Target, a CRM domain-containing protein (possibly just one domain of it): MPLTNEQKKQYKSIGHDLKPVLIVAGNGLTEGVLVELERALADHELIKVEIRSEDREARAEAIAGLCKAGRAELVQTIGKKALIYRRNPQPNKQLSNIHRYK

Starting binder, a nanobody: EVQLVESGGGLVQPGGSLRLSCAASGFTLRYQIMAWFRQAPGKEREGVSGIFSALGYTYYADSVKGRFTISSDNAKNTVYLQMNSLRPEDTAVYYCARKDYKRTGGGVEESRTYWGKGTLVTVSS

The predicted pose of the binder on its target:
Amino acid sequence: MPLTNEQKKQYKSIGHDLKPVLIVAGNGLTEGVLVELERALADHELIKVEIRSEDREARAEAIAGLCKAGRAELVQTIGKKALIYRRNPQPNKQLSNIHRYK
Amino acid sequence: EVQLVESGGGLVQPGGSLRLSCAASGFTLRYQIMAWFRQAPGKEREGVSGIFSALGYTYYADSVKGRFTISSDNAKNTVYLQMNSLRPEDTAVYYCARKDYKRTGGGVEESRTYWGKGTLVTVSS
């Protein structure tokens, strides 16, 4: 289910204080990045990622690729960072950035 | 302990098919990068295909794209390699592997690889 505009506004507010938990460098969506993407989305649901590329189009492509690979929704982009979300039906409420801020 | 046991190798004519299996134990393969490698006589071991079942991600070496299909059965904790349209140059010992990664300050890098014993595939008339 896609996020509503109200949910996106809430998640942007939560995301403001998040630090990036995943860094994507010049090699893009490697096997290691995919393993960490799955762990981070499963644990935290809402995560901030950093794309270390000076090329704006390459960053957009990487963000789209992360969302597709992780079955995640893009919430926001800010410079070289993106906030992405995937609901976990059985979240760990101590790790989820959606639940622990309630 | 981590164990990987390959099976399904054998002798097949060019154009034929084989299905390799890799039974994994000691871990849940869904959350691991699993891969097939092969080593032909006198050559270095090379990657053939890989799978990350948790995200439905697969990849293939260019030399096997369109002919080989990697898949998994998470309930049986088993990875498969369906090999179609086999050619003499596909002759090799095929290895199942689990590739581990570790998080570093600058990203993610490879750490340990676990290897199966291998299964011989011979493609010959």

The site centred on the target's helical stretch from Glu31 to Glu38, with Pro20 to Ile23 and Ala69 to Arg71 alongside. Numbering runs sequentially along each chain, without an antibody scheme, and every change was made to the binder. All structures and binding effects here came from computation, and none was measured.

Round one put glycine in place of Ile33 in CDR1, and predicted affinity worsened sharply. The isoleucine had rested against the target's Glu31 and Val35, and the variant could not be placed reliably. Glycine has no side chain, so it probably left a hollow over the helix.

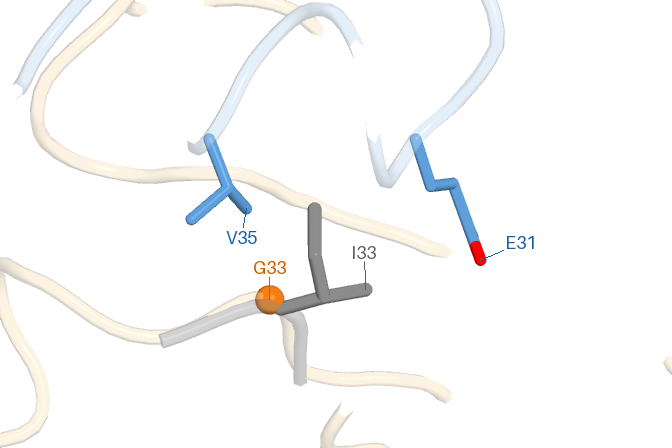
Glycine in place of Ile33 near target Glu31 and Val35, with the old side chain gray, the new residue orange and the target blue. In every panel, a dashed line is a polar contact in that particular model; the text goes by what most predictions agree on, which may be fewer bonds.

With phenylalanine in place of Tyr101 in CDR3, the binder was predicted to attach more firmly. The tyrosine had touched target Glu31 and Gly32 and hydrogen-bonded to Glu31. Phenylalanine gave up that bond but also reached Val35, suggesting that nonpolar contact was worth more here than the hydroxyl. Although binder Glu110 now sat near the like-charged Glu31, this design became the incumbent.

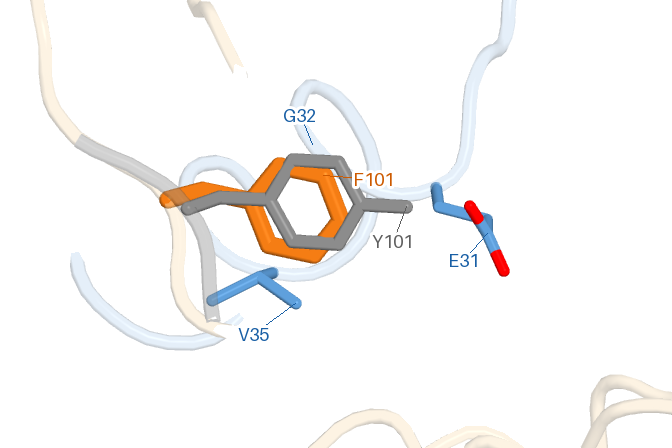
Phenylalanine in place of Tyr101, with target Glu31, Gly32 and Val35.

Round three combined serine in place of Leu29, tyrosine in place of both Phe101 and Arg103, and arginine in place of Gly106. Its modelled affinity trailed the incumbent's by a long way, and no dependable pose emerged. Arg103 had hydrogen-bonded to the backbone of target Val21 and lain against Glu36, so losing it may have hurt. Leu29 had no consistent target contact, and Gly106 very little.

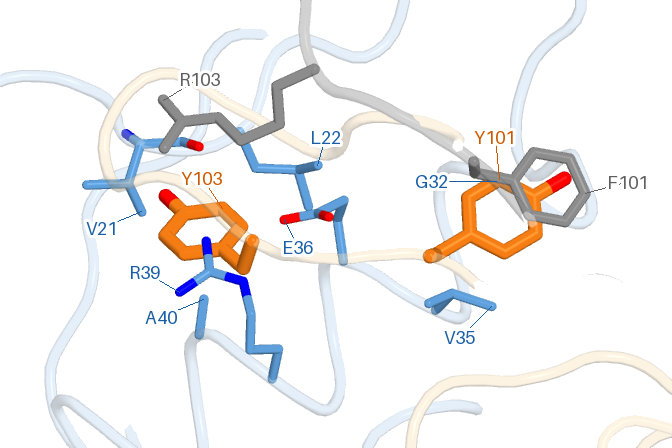
Tyrosines in place of Phe101 and Arg103, with target Val21, Gly32, Val35 and Glu36.

Leucine in place of Phe101, on its own, was a large predicted setback. The ring had covered target Glu31, Gly32 and Val35, while the leucine variant found no convincing fit. Since tyrosine had also held a pose, the position seems to need a flat aromatic face, which can lie close over a helix at a glycine.

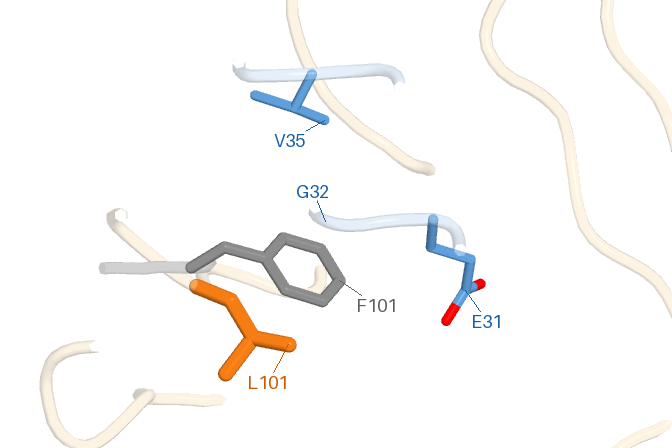
Leucine in place of Phe101, with target Glu31, Gly32 and Val35.

The next mutant had serine in place of Tyr57 and leucine in place of Phe101, and computed binding was greatly diminished. Tyr57, in CDR2, had leaned on target Leu34. The pose was again uncertain, but the leucine alone had already done that, so little could be learned about the serine.

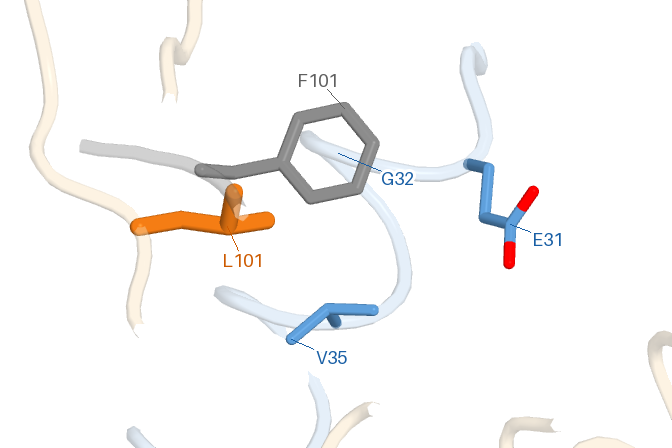
Leucine in place of Phe101, beside target Glu31, Gly32 and Val35.

Introduced together, isoleucine in place of both Tyr59 and Val108, serine in place of Arg103 and proline in place of Gly106 were a major setback for predicted binding. No trustworthy pose remained. Isoleucine could not make Tyr59's hydrogen bond to target Glu31, and serine was probably too short to reach Val21. Val108 had fitted against target Gly32, Val33 and Glu36, where extra bulk may not suit.

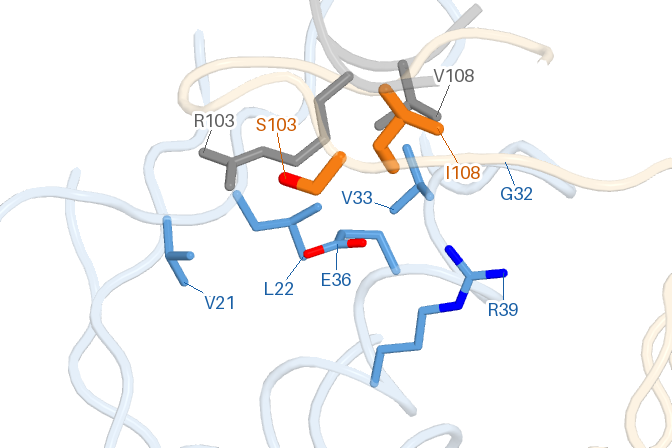
Isoleucine in place of Val108 and serine in place of Arg103, with target Val21, Gly32, Val33 and Glu36.

Round seven tried arginine in place of Ile33 and leucine in place of Val108. Predicted affinity dropped steeply, and the complex became uncertain. Both original side chains had sat directly on the target helix, so crowding is plausible, as is a cost for bringing a charge up to target Val35.

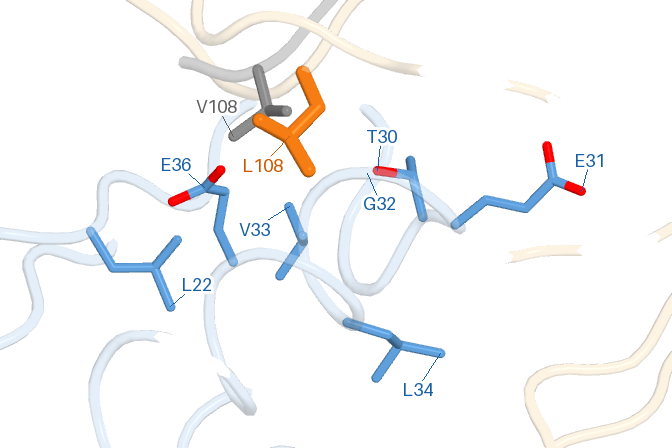
Leucine in place of Val108, with target Gly32, Val33 and Glu36.

Carrying arginine in place of Lys99 and glutamine in place of Phe101, the binder was expected to attach far less firmly, and it had no settled pose. Lys99 had formed a salt bridge with target Glu31, which arginine could in principle keep. Given the leucine result, losing the ring was the likelier cause.

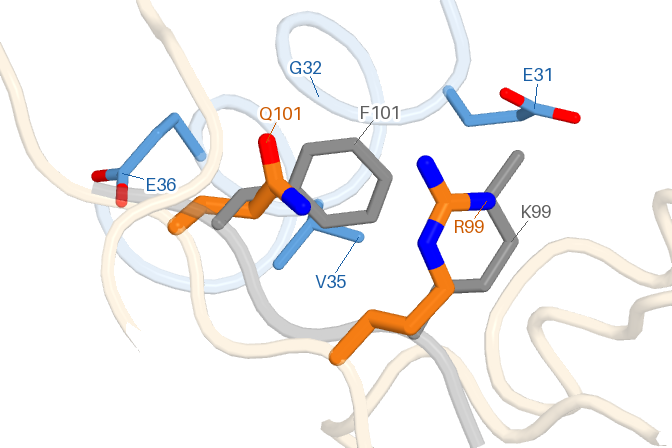
Glutamine in place of Phe101 and arginine in place of Lys99, with target Glu31, Gly32 and Val35.

Round nine brought tyrosine in place of Ile33, glutamate in place of Phe52, methionine in place of Ala54 and asparagine in place of Gly107. Modelled affinity fell far short of the incumbent's, though a pose survived. Tyr33 kept the contacts with target Glu31 and Val35, and Met54 made a backbone hydrogen bond with Arg71. However, Phe52 had covered target Leu34, Val35 and Glu38, whereas glutamate only grazed Val35, and binder Tyr59 lost its hold on Glu31. An acid probably suits this partly greasy, partly acidic patch poorly.

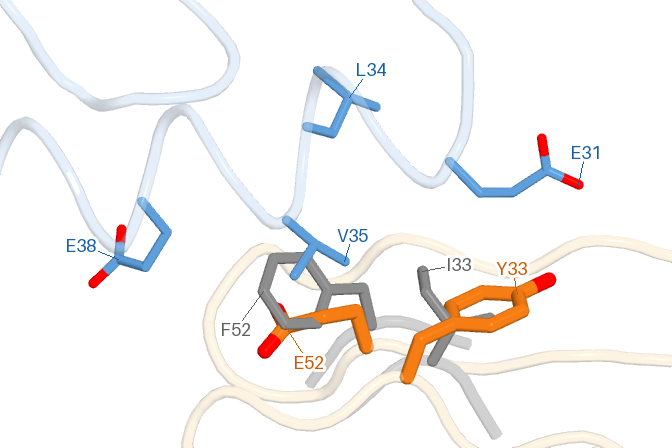
Tyrosine in place of Ile33 and glutamate in place of Phe52, with target Glu31, Leu34, Val35 and Glu38.

Aspartate in place of Gly56 with leucine in place of Gly106 amounted to a predicted improvement. Neither glycine had offered much contact. Asp56 now formed a salt bridge with target Arg71, while Leu106 settled against Pro20, Val21 and Ile23 and made a backbone-to-backbone hydrogen bond with Ile23. Binder Arg103 also gained a salt bridge to Glu36. The pair apparently extended the interface at both edges, and became part of the incumbent.

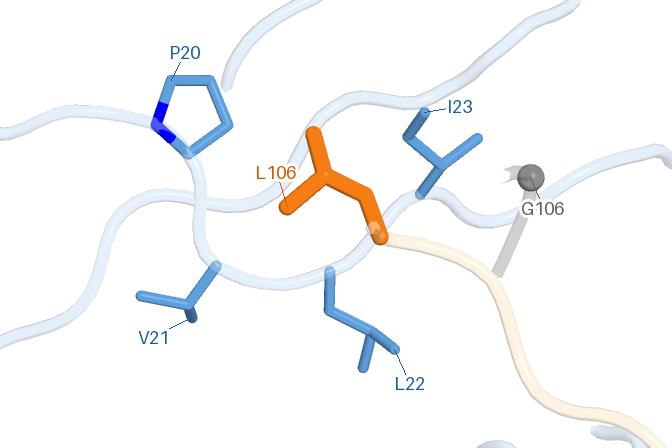
Leucine in place of Gly106, with target Pro20, Val21, Leu22 and Ile23.

The following mutant had phenylalanine in place of Tyr31, leucine in place of Phe52, glutamine in place of Leu55 and threonine in place of Val108. Computed binding was diminished, and the nanobody docked differently. Position 52 left target Leu34, Val35 and Glu38 for Ile63, Ala64 and Leu74, and position 55 left Glu38, Ala69 and Gly70 for Leu74. Trimming or polarising several nonpolar contacts at once may have loosened the original pose.

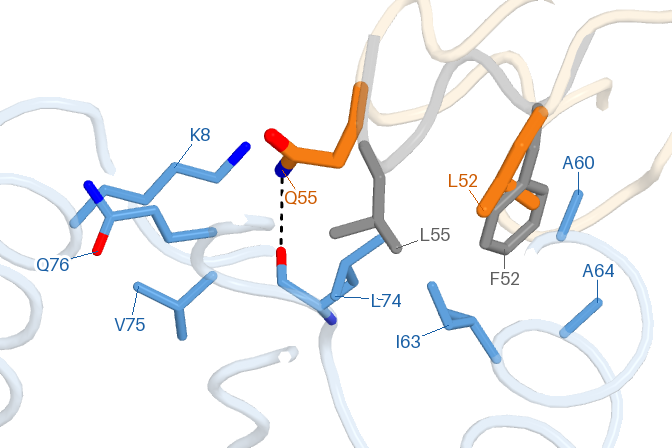
Glutamine in place of Leu55 and leucine in place of Phe52, with target Ile63, Ala64 and Leu74.

Taken together, lysine in place of Phe52, serine in place of Asp56, isoleucine in place of Leu106 and leucine in place of Val108 were a severe setback for predicted binding, with no reliable pose. The set removed both the ring over target Leu34 and Val35 and the charge paired with Arg71, so the two conservative swaps could not be judged separately.

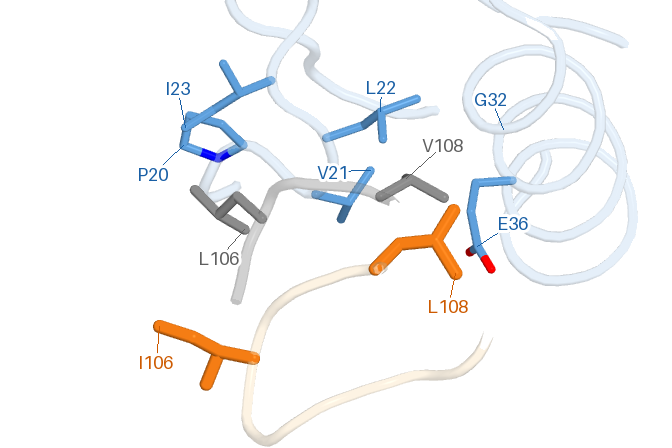
Isoleucine in place of Leu106 and leucine in place of Val108, with target Pro20, Ile23, Gly32 and Glu36.

Round thirteen used isoleucine in place of Ala54, arginine in place of Leu55, threonine in place of Lys99 and tryptophan in place of Arg103. Predicted affinity worsened greatly, and the placement was unresolved. The salt bridges to target Glu31 and Glu36 were no longer possible, and the new arginine may have been repelled by target Arg71.

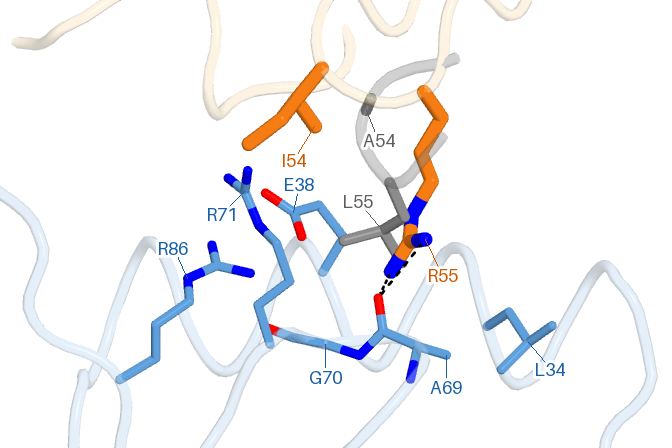
Arginine in place of Leu55 and isoleucine in place of Ala54, with target Leu34, Glu38, Ala69 and Arg71.

With glycine back in place of Asp56 and arginine in place of Leu106, the binder was predicted to attach less firmly. The bridge to target Arg71 vanished, and Arg106 only brushed Ile23 and Arg52, without the backbone bond. This supported the value of the aspartate and leucine as a pair, without separating them.

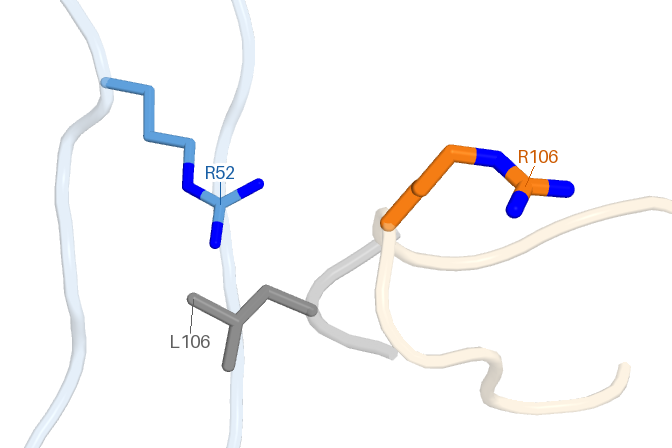
Arginine in place of Leu106, with target Arg52.

The affinity computed for tryptophan in place of Asp56 plus tyrosine in place of Lys99 lagged far behind the incumbent's, and no credible pose was found. Both changes put a bulky, neutral ring where a salt bridge had been, to target Arg71 and Glu31 respectively. Lost charge pairing and crowding could each have contributed.

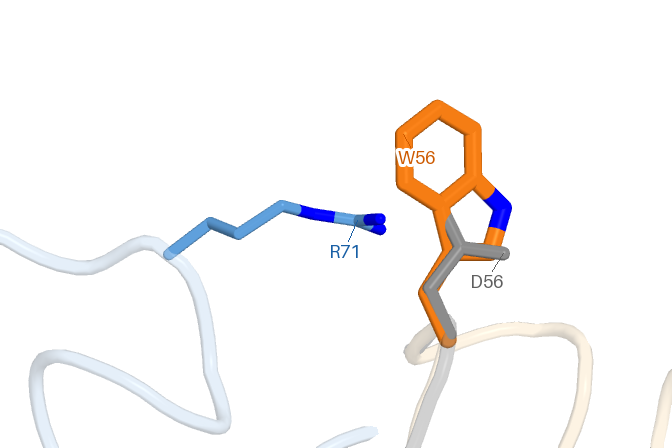
Tryptophan in place of Asp56, with target Arg71.

Round sixteen combined leucine in place of Tyr31, asparagine in place of Gln32, serine in place of Tyr59 and lysine in place of Arg103, for a predicted improvement. Lys103 kept the hydrogen bond to target Val21 and the salt bridge to Glu36, and was no longer close to the like-charged Arg39, which may explain the gain. Ser59 lost the hydrogen bond to target Glu31, but binder Tyr57 now touched that residue and Leu55 regained an earlier contact with Leu34. Leu31 and Asn32 made no lasting target contact. All four changes entered the incumbent.

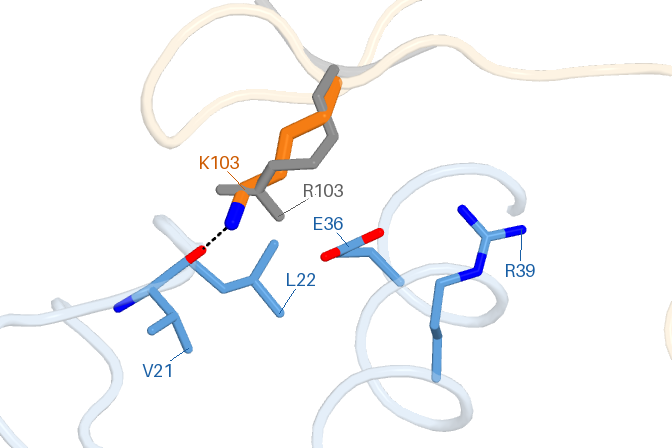
Lysine in place of Arg103, with target Val21, Glu36 and Arg39.

In the mutant with leucine in place of Phe101 and serine in place of Val108, modelled binding was much diminished and the pose undefined. Both original residues had lain against target Gly32. The result fitted the apparent need for a ring at 101 and left the serine's own effect unknown.

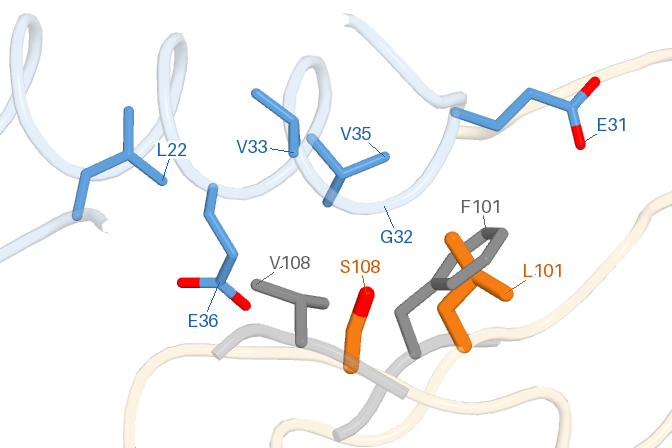
Leucine in place of Phe101 and serine in place of Val108, with target Glu31, Gly32, Val35 and Glu36.

The best design was the one from round sixteen, with a confidently modelled interface and predicted binding far better than the start's. It carried Leu31, Asn32, Asp56, Ser59, Phe101, Lys103 and Leu106.

Final sequence: EVQLVESGGGLVQPGGSLRLSCAASGFTLRLNIMAWFRQAPGKEREGVSGIFSALDYTSYADSVKGRFTISSDNAKNTVYLQMNSLRPEDTAVYYCARKDFKKTGLGVEESRTYWGKGTLVTVSS

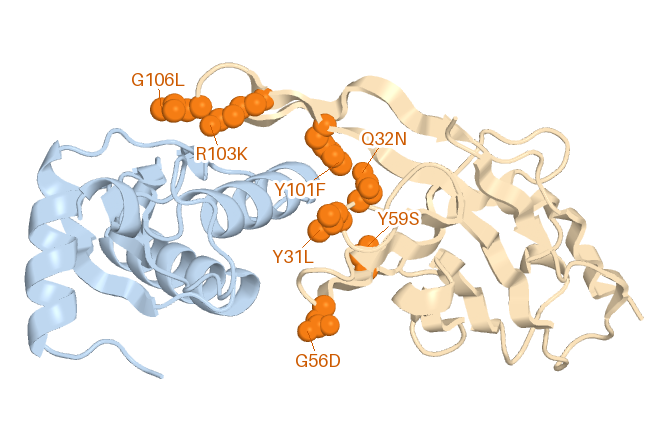
The final complex, target pale blue and binder pale orange, with side chains that differ from the start as orange spheres.

For this target, the predictions favor nonpolar cover over Glu31, Gly32, Leu34 and Val35 of the helix. The clearest evidence was for phenylalanine at binder position 101 and against glycine at 33, where isoleucine served. Phe52, Leu55, Tyr57 and Val108 completed that cover, though they were only ever changed in combination.

Around it, the models favor matched charges, with binder Lys99 facing target Glu31, Lys103 facing Glu36 and Asp56 facing Arg71, plus leucine at 106 against Pro20 to Ile23. They argue against giving up the ring at 101 and, less directly, against charges at 52 or 106, extra bulk at 108 and removing the salt bridges.